Student: What does the starting design look like, and how does it sit on its target, a head decoration protein from Hyphomicrobiales?

The target sequence is: MTVLTEKLGPGSCIIQEGDHFYSRDVVVVAAGVGVTYPANTVLGKITASGKYAIYNPANNDGSQTVAAILIYPVTGEDEATVLRRHCQVKAPILNWFSGATDNQKTAGITALAALGIIAR

The starting nanobody is: EVQLVESGGGLVQPGGSLRLSCAASGVTFGNNIVGWFRQAPGKGREFVATHYWLLGEWRTNYADSVKGRFTISRDNAGNSVYLQMNSLRAEDTAVYYCLFTQRIDDYYPRKEPYWGQGTQVTVSS

Tutor: All structures and binding effects here are computed predictions, not experimental measurements. Numbering runs sequentially along each chain, without an antibody scheme.

The nanobody cradles a target loop. Its F37 and P113 rest against target V33, F47 against G34, and I33 and Y52 against V35, while binder T50, Y52 and N61 hydrogen-bond to the loop's backbone. In CDR2, L54 contacts target V35, Y37 and I54, and L55 contacts target P38, T41, I54 and N95. The backbones of binder L55 and G56 bond to target S98. In CDR3, Y107 lies against target D61. This design is our first reference, and any variant that improves on the reference replaces it.

Student: What happens in the first trial, with binder mutations T50I, Y52Q and Y107H?

Tutor: A large predicted loss. The variant has no reliable pose, so its contacts are unknown. Isoleucine lacks the hydroxyl T50 offers target G34, and glutamine lacks the ring Y52 lays on target V35; either could matter.

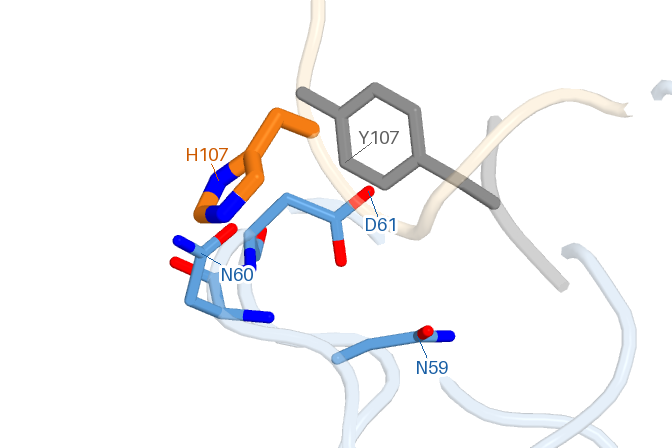
Y107H is overlaid on the reference pose near target N59, N60 and D61, with the old side chain gray, the new one orange and target residues blue. Throughout, dashed lines are the polar contacts of just the one model drawn; a bond that most other predictions lack is treated as absent in the text.

Student: What about Y52R, L54N and P109N?

Tutor: These also give a large predicted loss, with no dependable placement. Binder Y52 and L54 both cover target V35, and charged or polar replacements plausibly suit that nonpolar surface poorly.

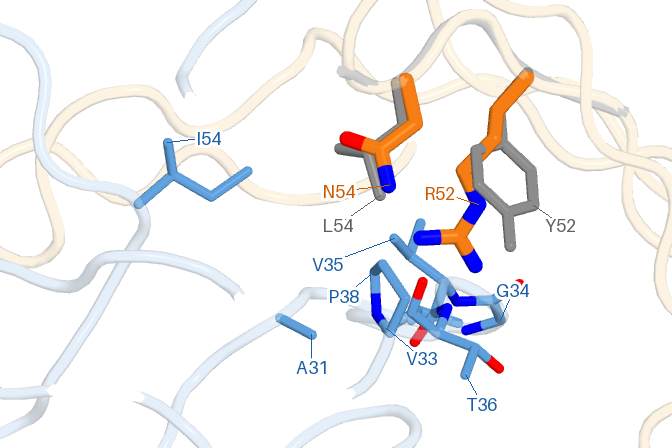
L54N and Y52R are overlaid on the reference pose near target V35, T36 and I54.

Student: And I33R, W53Y, L55R and Y108F?

Tutor: The predicted loss is large, and the pose uncertain. Arginines replace binder I33, on target V35, and L55, beside target P38 and I54. Burying charge there could be costly, though no mutation is tested alone.

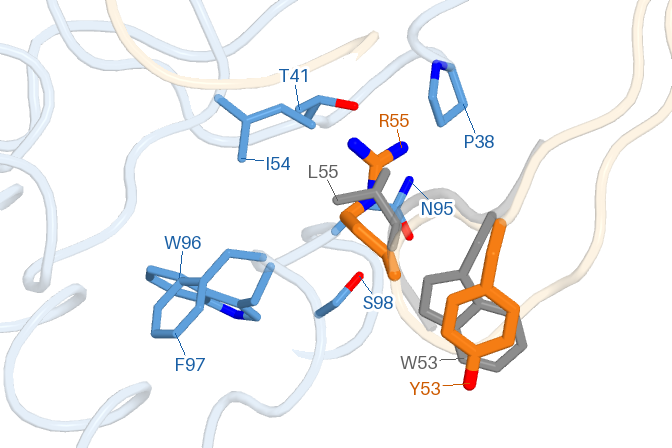
L55R and W53Y are overlaid on the reference pose near target P38, I54 and S98.

Student: How do L54E, L55Y and D105E fare?

Tutor: They bring a large predicted loss, without a trustworthy pose. Both binder leucines nestle against target I54, so a charge and a bulky ring may disrupt that hydrophobic cluster. The effect of D105E cannot be separated out.

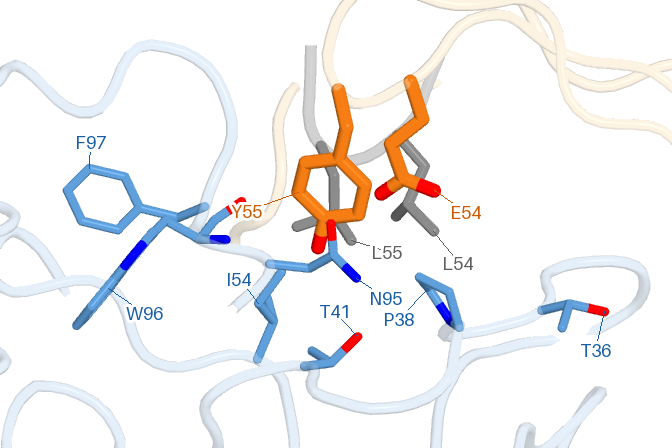
L55Y and L54E are shown with target P38, T41 and I54.

Student: What comes of Y52Q, L55N and Y107H?

Tutor: Another large predicted loss, with the placement unresolved. Asparagine is close to leucine in size but polar, so it may fill L55's niche poorly. The tyrosines touching target V35 and D61 disappear too.

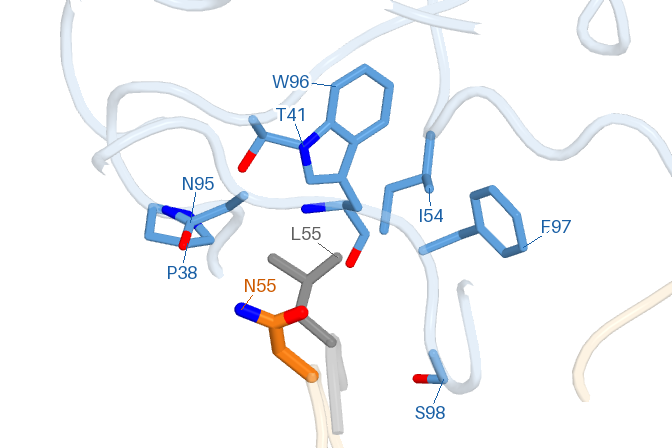
L55N is overlaid on the reference pose near target P38, T41 and N95.

Student: What about T50S, D105E and Y108S?

Tutor: This is a predicted gain, and all three enter the reference. Binder S50 keeps the hydrogen bond to target G34. Where D105 only grazes target I54 and S98, E105 packs against I54 and bonds to both the backbone and side chain of S98, probably because its extra methylene adds reach. Binder S108 brushes target A30, I46, A53 and D61, whereas Y108 has no lasting contact. Glutamate is an attractive explanation, but the gain belongs to the set.

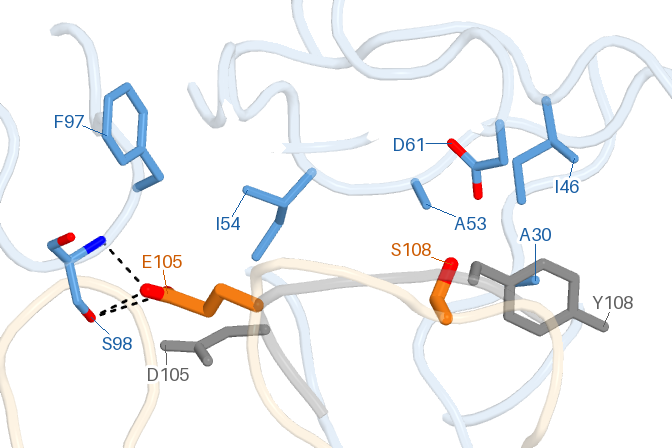
D105E and Y108S are shown with target I46, I54, D61 and S98.

Student: And S50T, E105D, Y107F and S108Y?

Tutor: A large loss is predicted. This amounts to the starting design with F107. Binder D105 gives up target I54 and S98 and merely skims N56. Binder F107 leans on target A58, replacing Y107's backbone bond to target N59 in the reference. The result fits a need for reach at 105, without proving it.

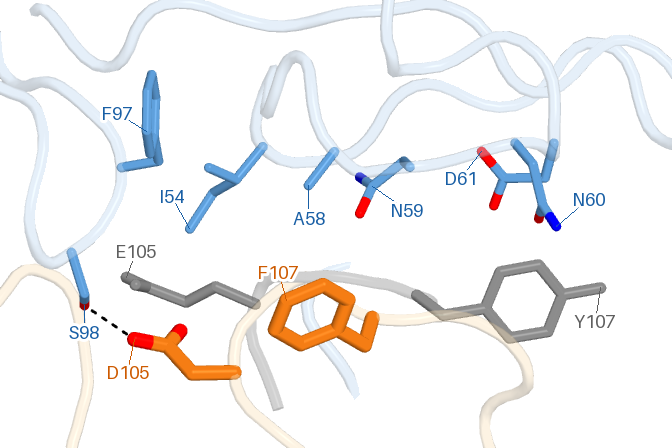
Y107F and E105D are shown with target I54, A58, N59 and S98.

Student: What do Y52N, L54M, G56T and E105L do?

Tutor: They produce a large predicted loss and no credible pose. Leucine cannot reproduce E105's side-chain hydrogen bonding to target S98, and asparagine may be too short to replace Y52 at target V35 and T36.

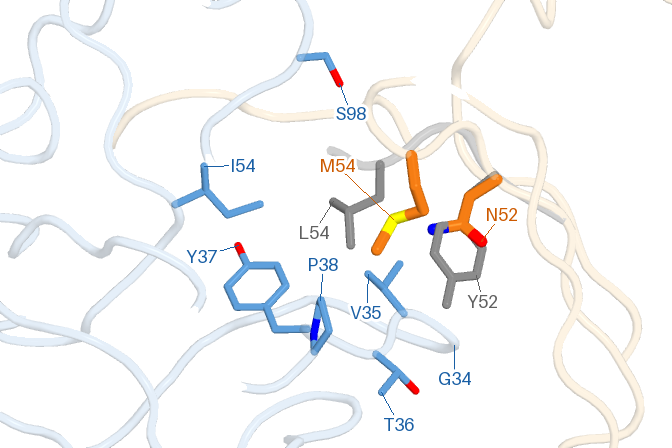
L54M and Y52N are overlaid on the reference pose near target V35, T36 and Y37.

Student: How about S50E, L55A, R59W and Y107P?

Tutor: The outcome is a large predicted loss, with no settled pose. Alanine removes most of the side chain L55 sets against target P38 and I54, while glutamate may crowd target G34, where the small S50 fits.

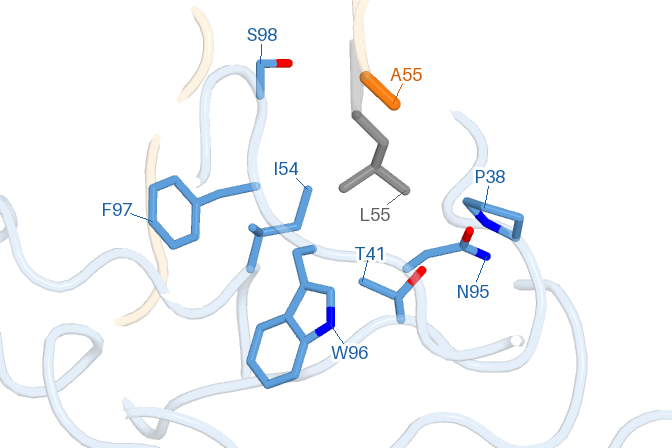
L55A is overlaid on the reference pose near target P38, T41 and I54.

Student: And Y52F with D106H?

Tutor: That pair gives a large predicted loss and cannot be placed reliably. Phenylalanine keeps Y52's ring but drops the hydroxyl that can bond to the target T36 backbone. That bond may be important, although histidine near target N56 and N59 could also be responsible.

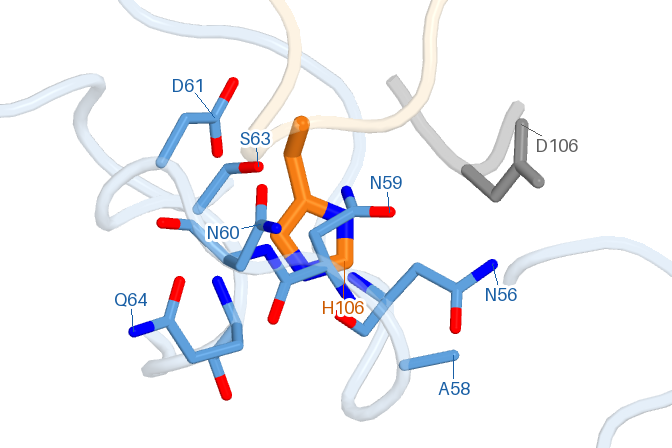
D106H is overlaid on the reference pose near target N56, N59 and D61.

Student: What follows from W53Y, Y107P and S108Y?

Tutor: A predicted loss. Binder W53's hydrogen bond to target S98 and Y107's backbone bond to target N59 both give way to simple packing; proline has no backbone NH to donate. Binder Y108 only grazes target D61. A new contact between binder I104 and target V35 apparently does not compensate.

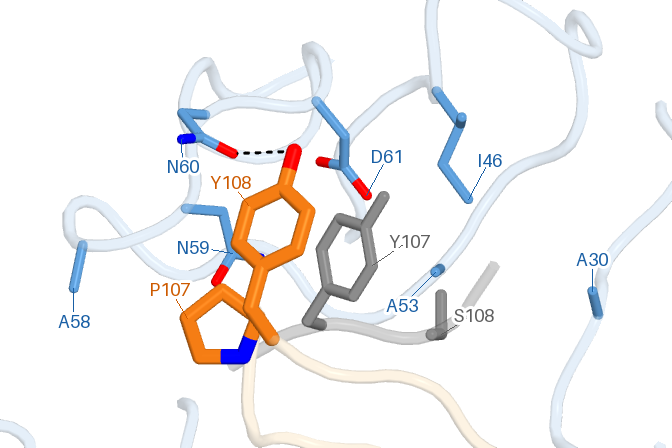
Y107P and S108Y are shown with target I46, N59 and D61.

Student: What about R59M, E105S and P109N?

Tutor: Here the predicted loss is large, and the new contacts are uncertain. Serine probably cannot span the gap that E105 bridges to target S98. The binder also loses P109, which rests on target I46 and D61 in the reference.

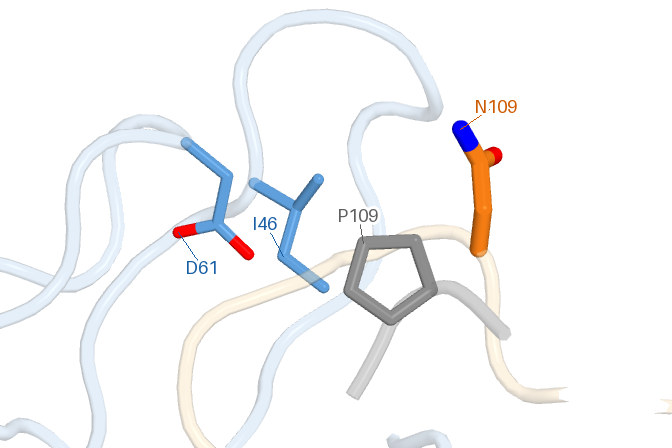
P109N is shown with target I46 and D61.

Student: And Y52N with P113D?

Tutor: Together they cause a large predicted loss, leaving no convincing pose. The binder loses its ring over target V35 and acquires a charge where P113 meets target V33. Both valines seem to prefer nonpolar company.

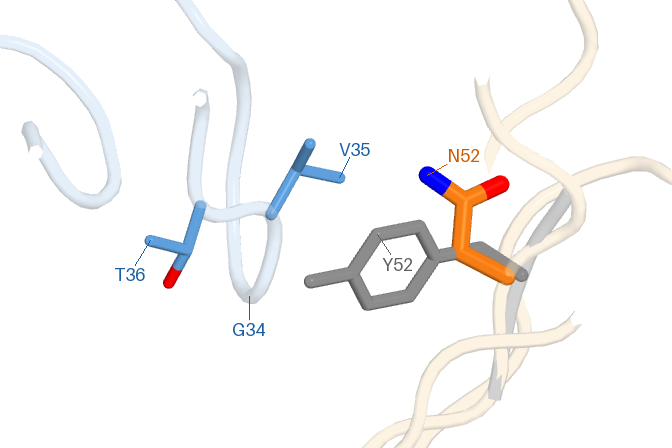
Y52N is overlaid on the reference pose near target G34, V35 and T36.

Student: How do L99F, T101I, D106N and Y107L fare?

Tutor: They yield a predicted gain and are carried forward. Binder I101 packs against target V33, which T101 does not steadily reach. N106 hydrogen-bonds to target N56, which D106 only brushes, and binder I104 now meets target V35. Meanwhile, L107 loses the backbone bond to target N59, and position 99 still has no stable contact. The added packing and new bond may outweigh the lost one.

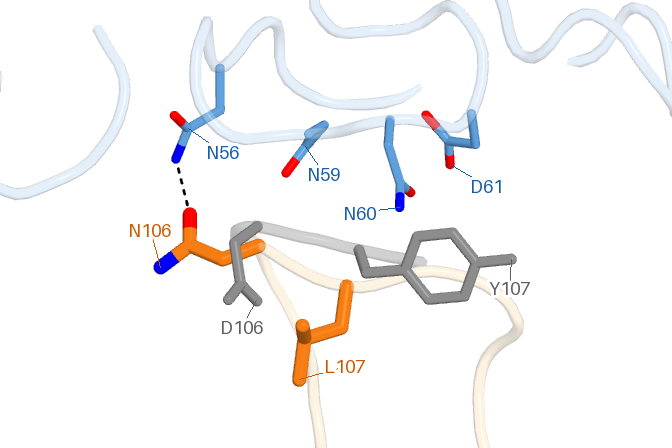
Y107L and D106N are shown with target N56, N59 and D61.

Student: What happens with I101Y and R103N?

Tutor: A gain is predicted, making this the reference. Binder Y101 keeps the packing on target V33 and adds a hydrogen bond to its backbone, as a ring bearing a hydroxyl can. Neither residue at binder 103 has a steady target contact, so tyrosine is the likelier contributor, though R103N could act through loop shape.

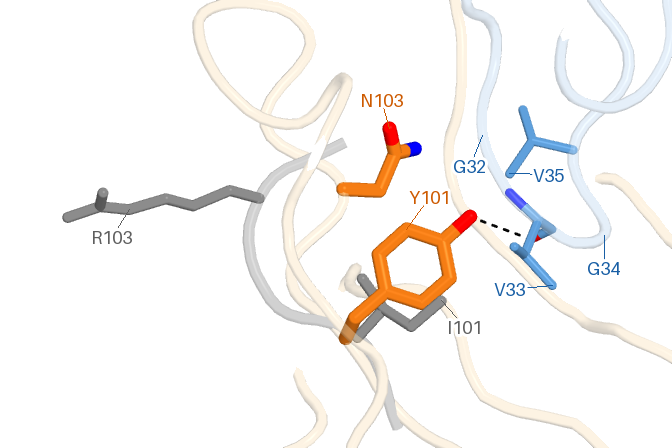
I101Y and R103N are shown with target G32, V33, G34 and V35.

Student: And L55R, Y101I, N106D and R110Y?

Tutor: These lead to a large predicted loss, with no secure pose. In the reference, L55's niche also includes target W96, and binder N106 lies against target N59. Arginine may disrupt that niche, while isoleucine cannot make Y101's bond to target V33.

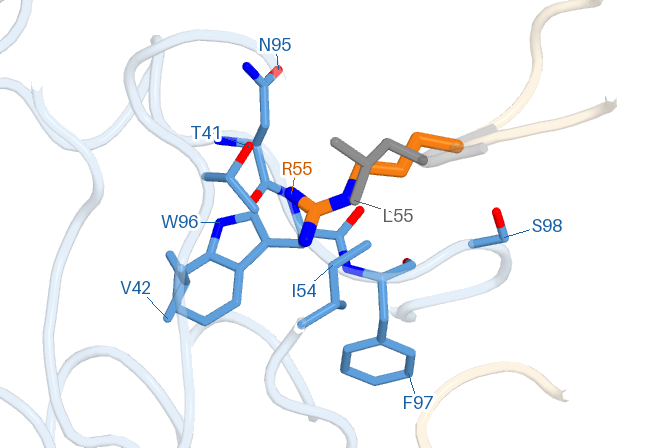
L55R is overlaid on the reference pose near target T41, I54 and W96.

Student: What about just L55R and Y101I?

Tutor: The predicted loss is still large and the pose unreliable, even without the mutations at 106 and 110. Since an earlier reference accommodates I101, suspicion falls mainly on the long, charged arginine replacing L55.

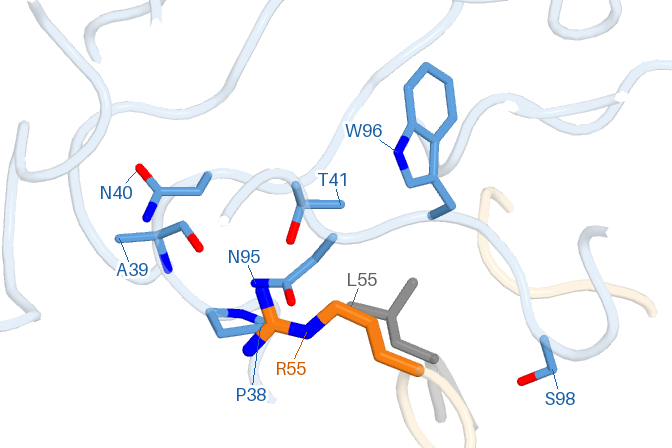
L55R is overlaid on the reference pose near target P38, T41, N95 and W96.

Student: What do W53H, G56Q and Y101W give?

Tutor: A large predicted loss. Binder H53 loses W53's bond to target S98, yet W101 retains both kinds of contact with target V33, and Q56 keeps its backbone bond to target S98 while adding a bond to target F97. Binder F99 and P113 also gain packing on target V33, and R110 bonds to target A30. The contacts do not explain so large a loss.

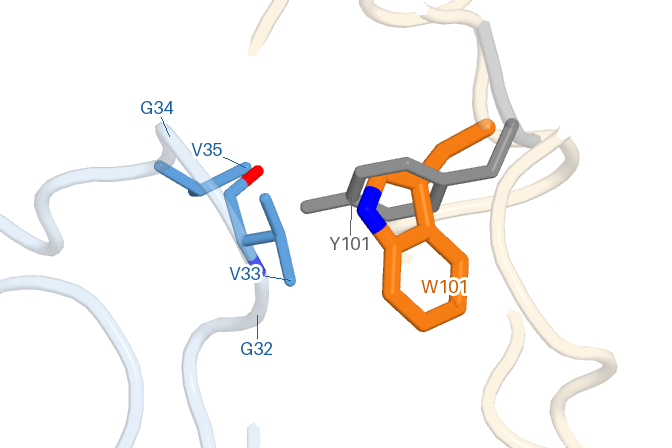
Y101W is shown with target G32, V33, G34 and V35.

Student: Which design is best overall?

Tutor: The reference formed by I101Y and R103N, which shows a large predicted gain over the start. Altogether it carries T50S, L99F, T101Y, R103N, D105E, D106N, Y107L and Y108S, and its interface is confidently modelled.

Its sequence is: EVQLVESGGGLVQPGGSLRLSCAASGVTFGNNIVGWFRQAPGKGREFVASHYWLLGEWRTNYADSVKGRFTISRDNAGNSVYLQMNSLRAEDTAVYYCFFYQNIENLSPRKEPYWGQGTQVTVSS

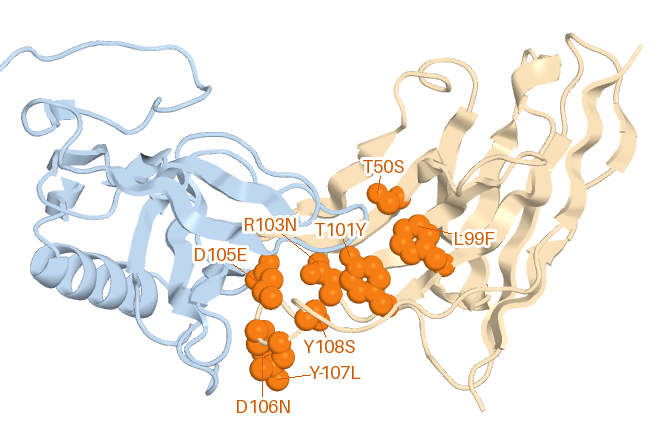
The whole final complex shows the target in pale blue and the binder in pale orange, with side chains that differ from the start as orange spheres.

Student: So what does this target want from a binder?

Tutor: The predictions favor nonpolar cover for the target loop from V33 to T36, combined with hydrogen bonds to its backbone. Binder Y52 and Y101 each supply both, supported by aromatic F37 and F47, a small hydroxyl-bearing residue at 50, and the amide of N61.

Around target Y37, P38 and I54, they favor leucines at binder 54 and 55. Target S98 is best served by hydrogen-bond partners: binder W53, the backbone at 55 and 56, and a glutamate with enough reach at 105. A neutral amide at binder 106 appears to suit target N56 and N59, while 107 need not be aromatic.

The predictions disfavor combinations that replace binder Y52, put charged, polar or differently shaped side chains at 54 or 55, or shorten E105. Extra contacts alone do not ensure a predicted gain. Because every trial combines mutations, these preferences for individual positions remain inferences.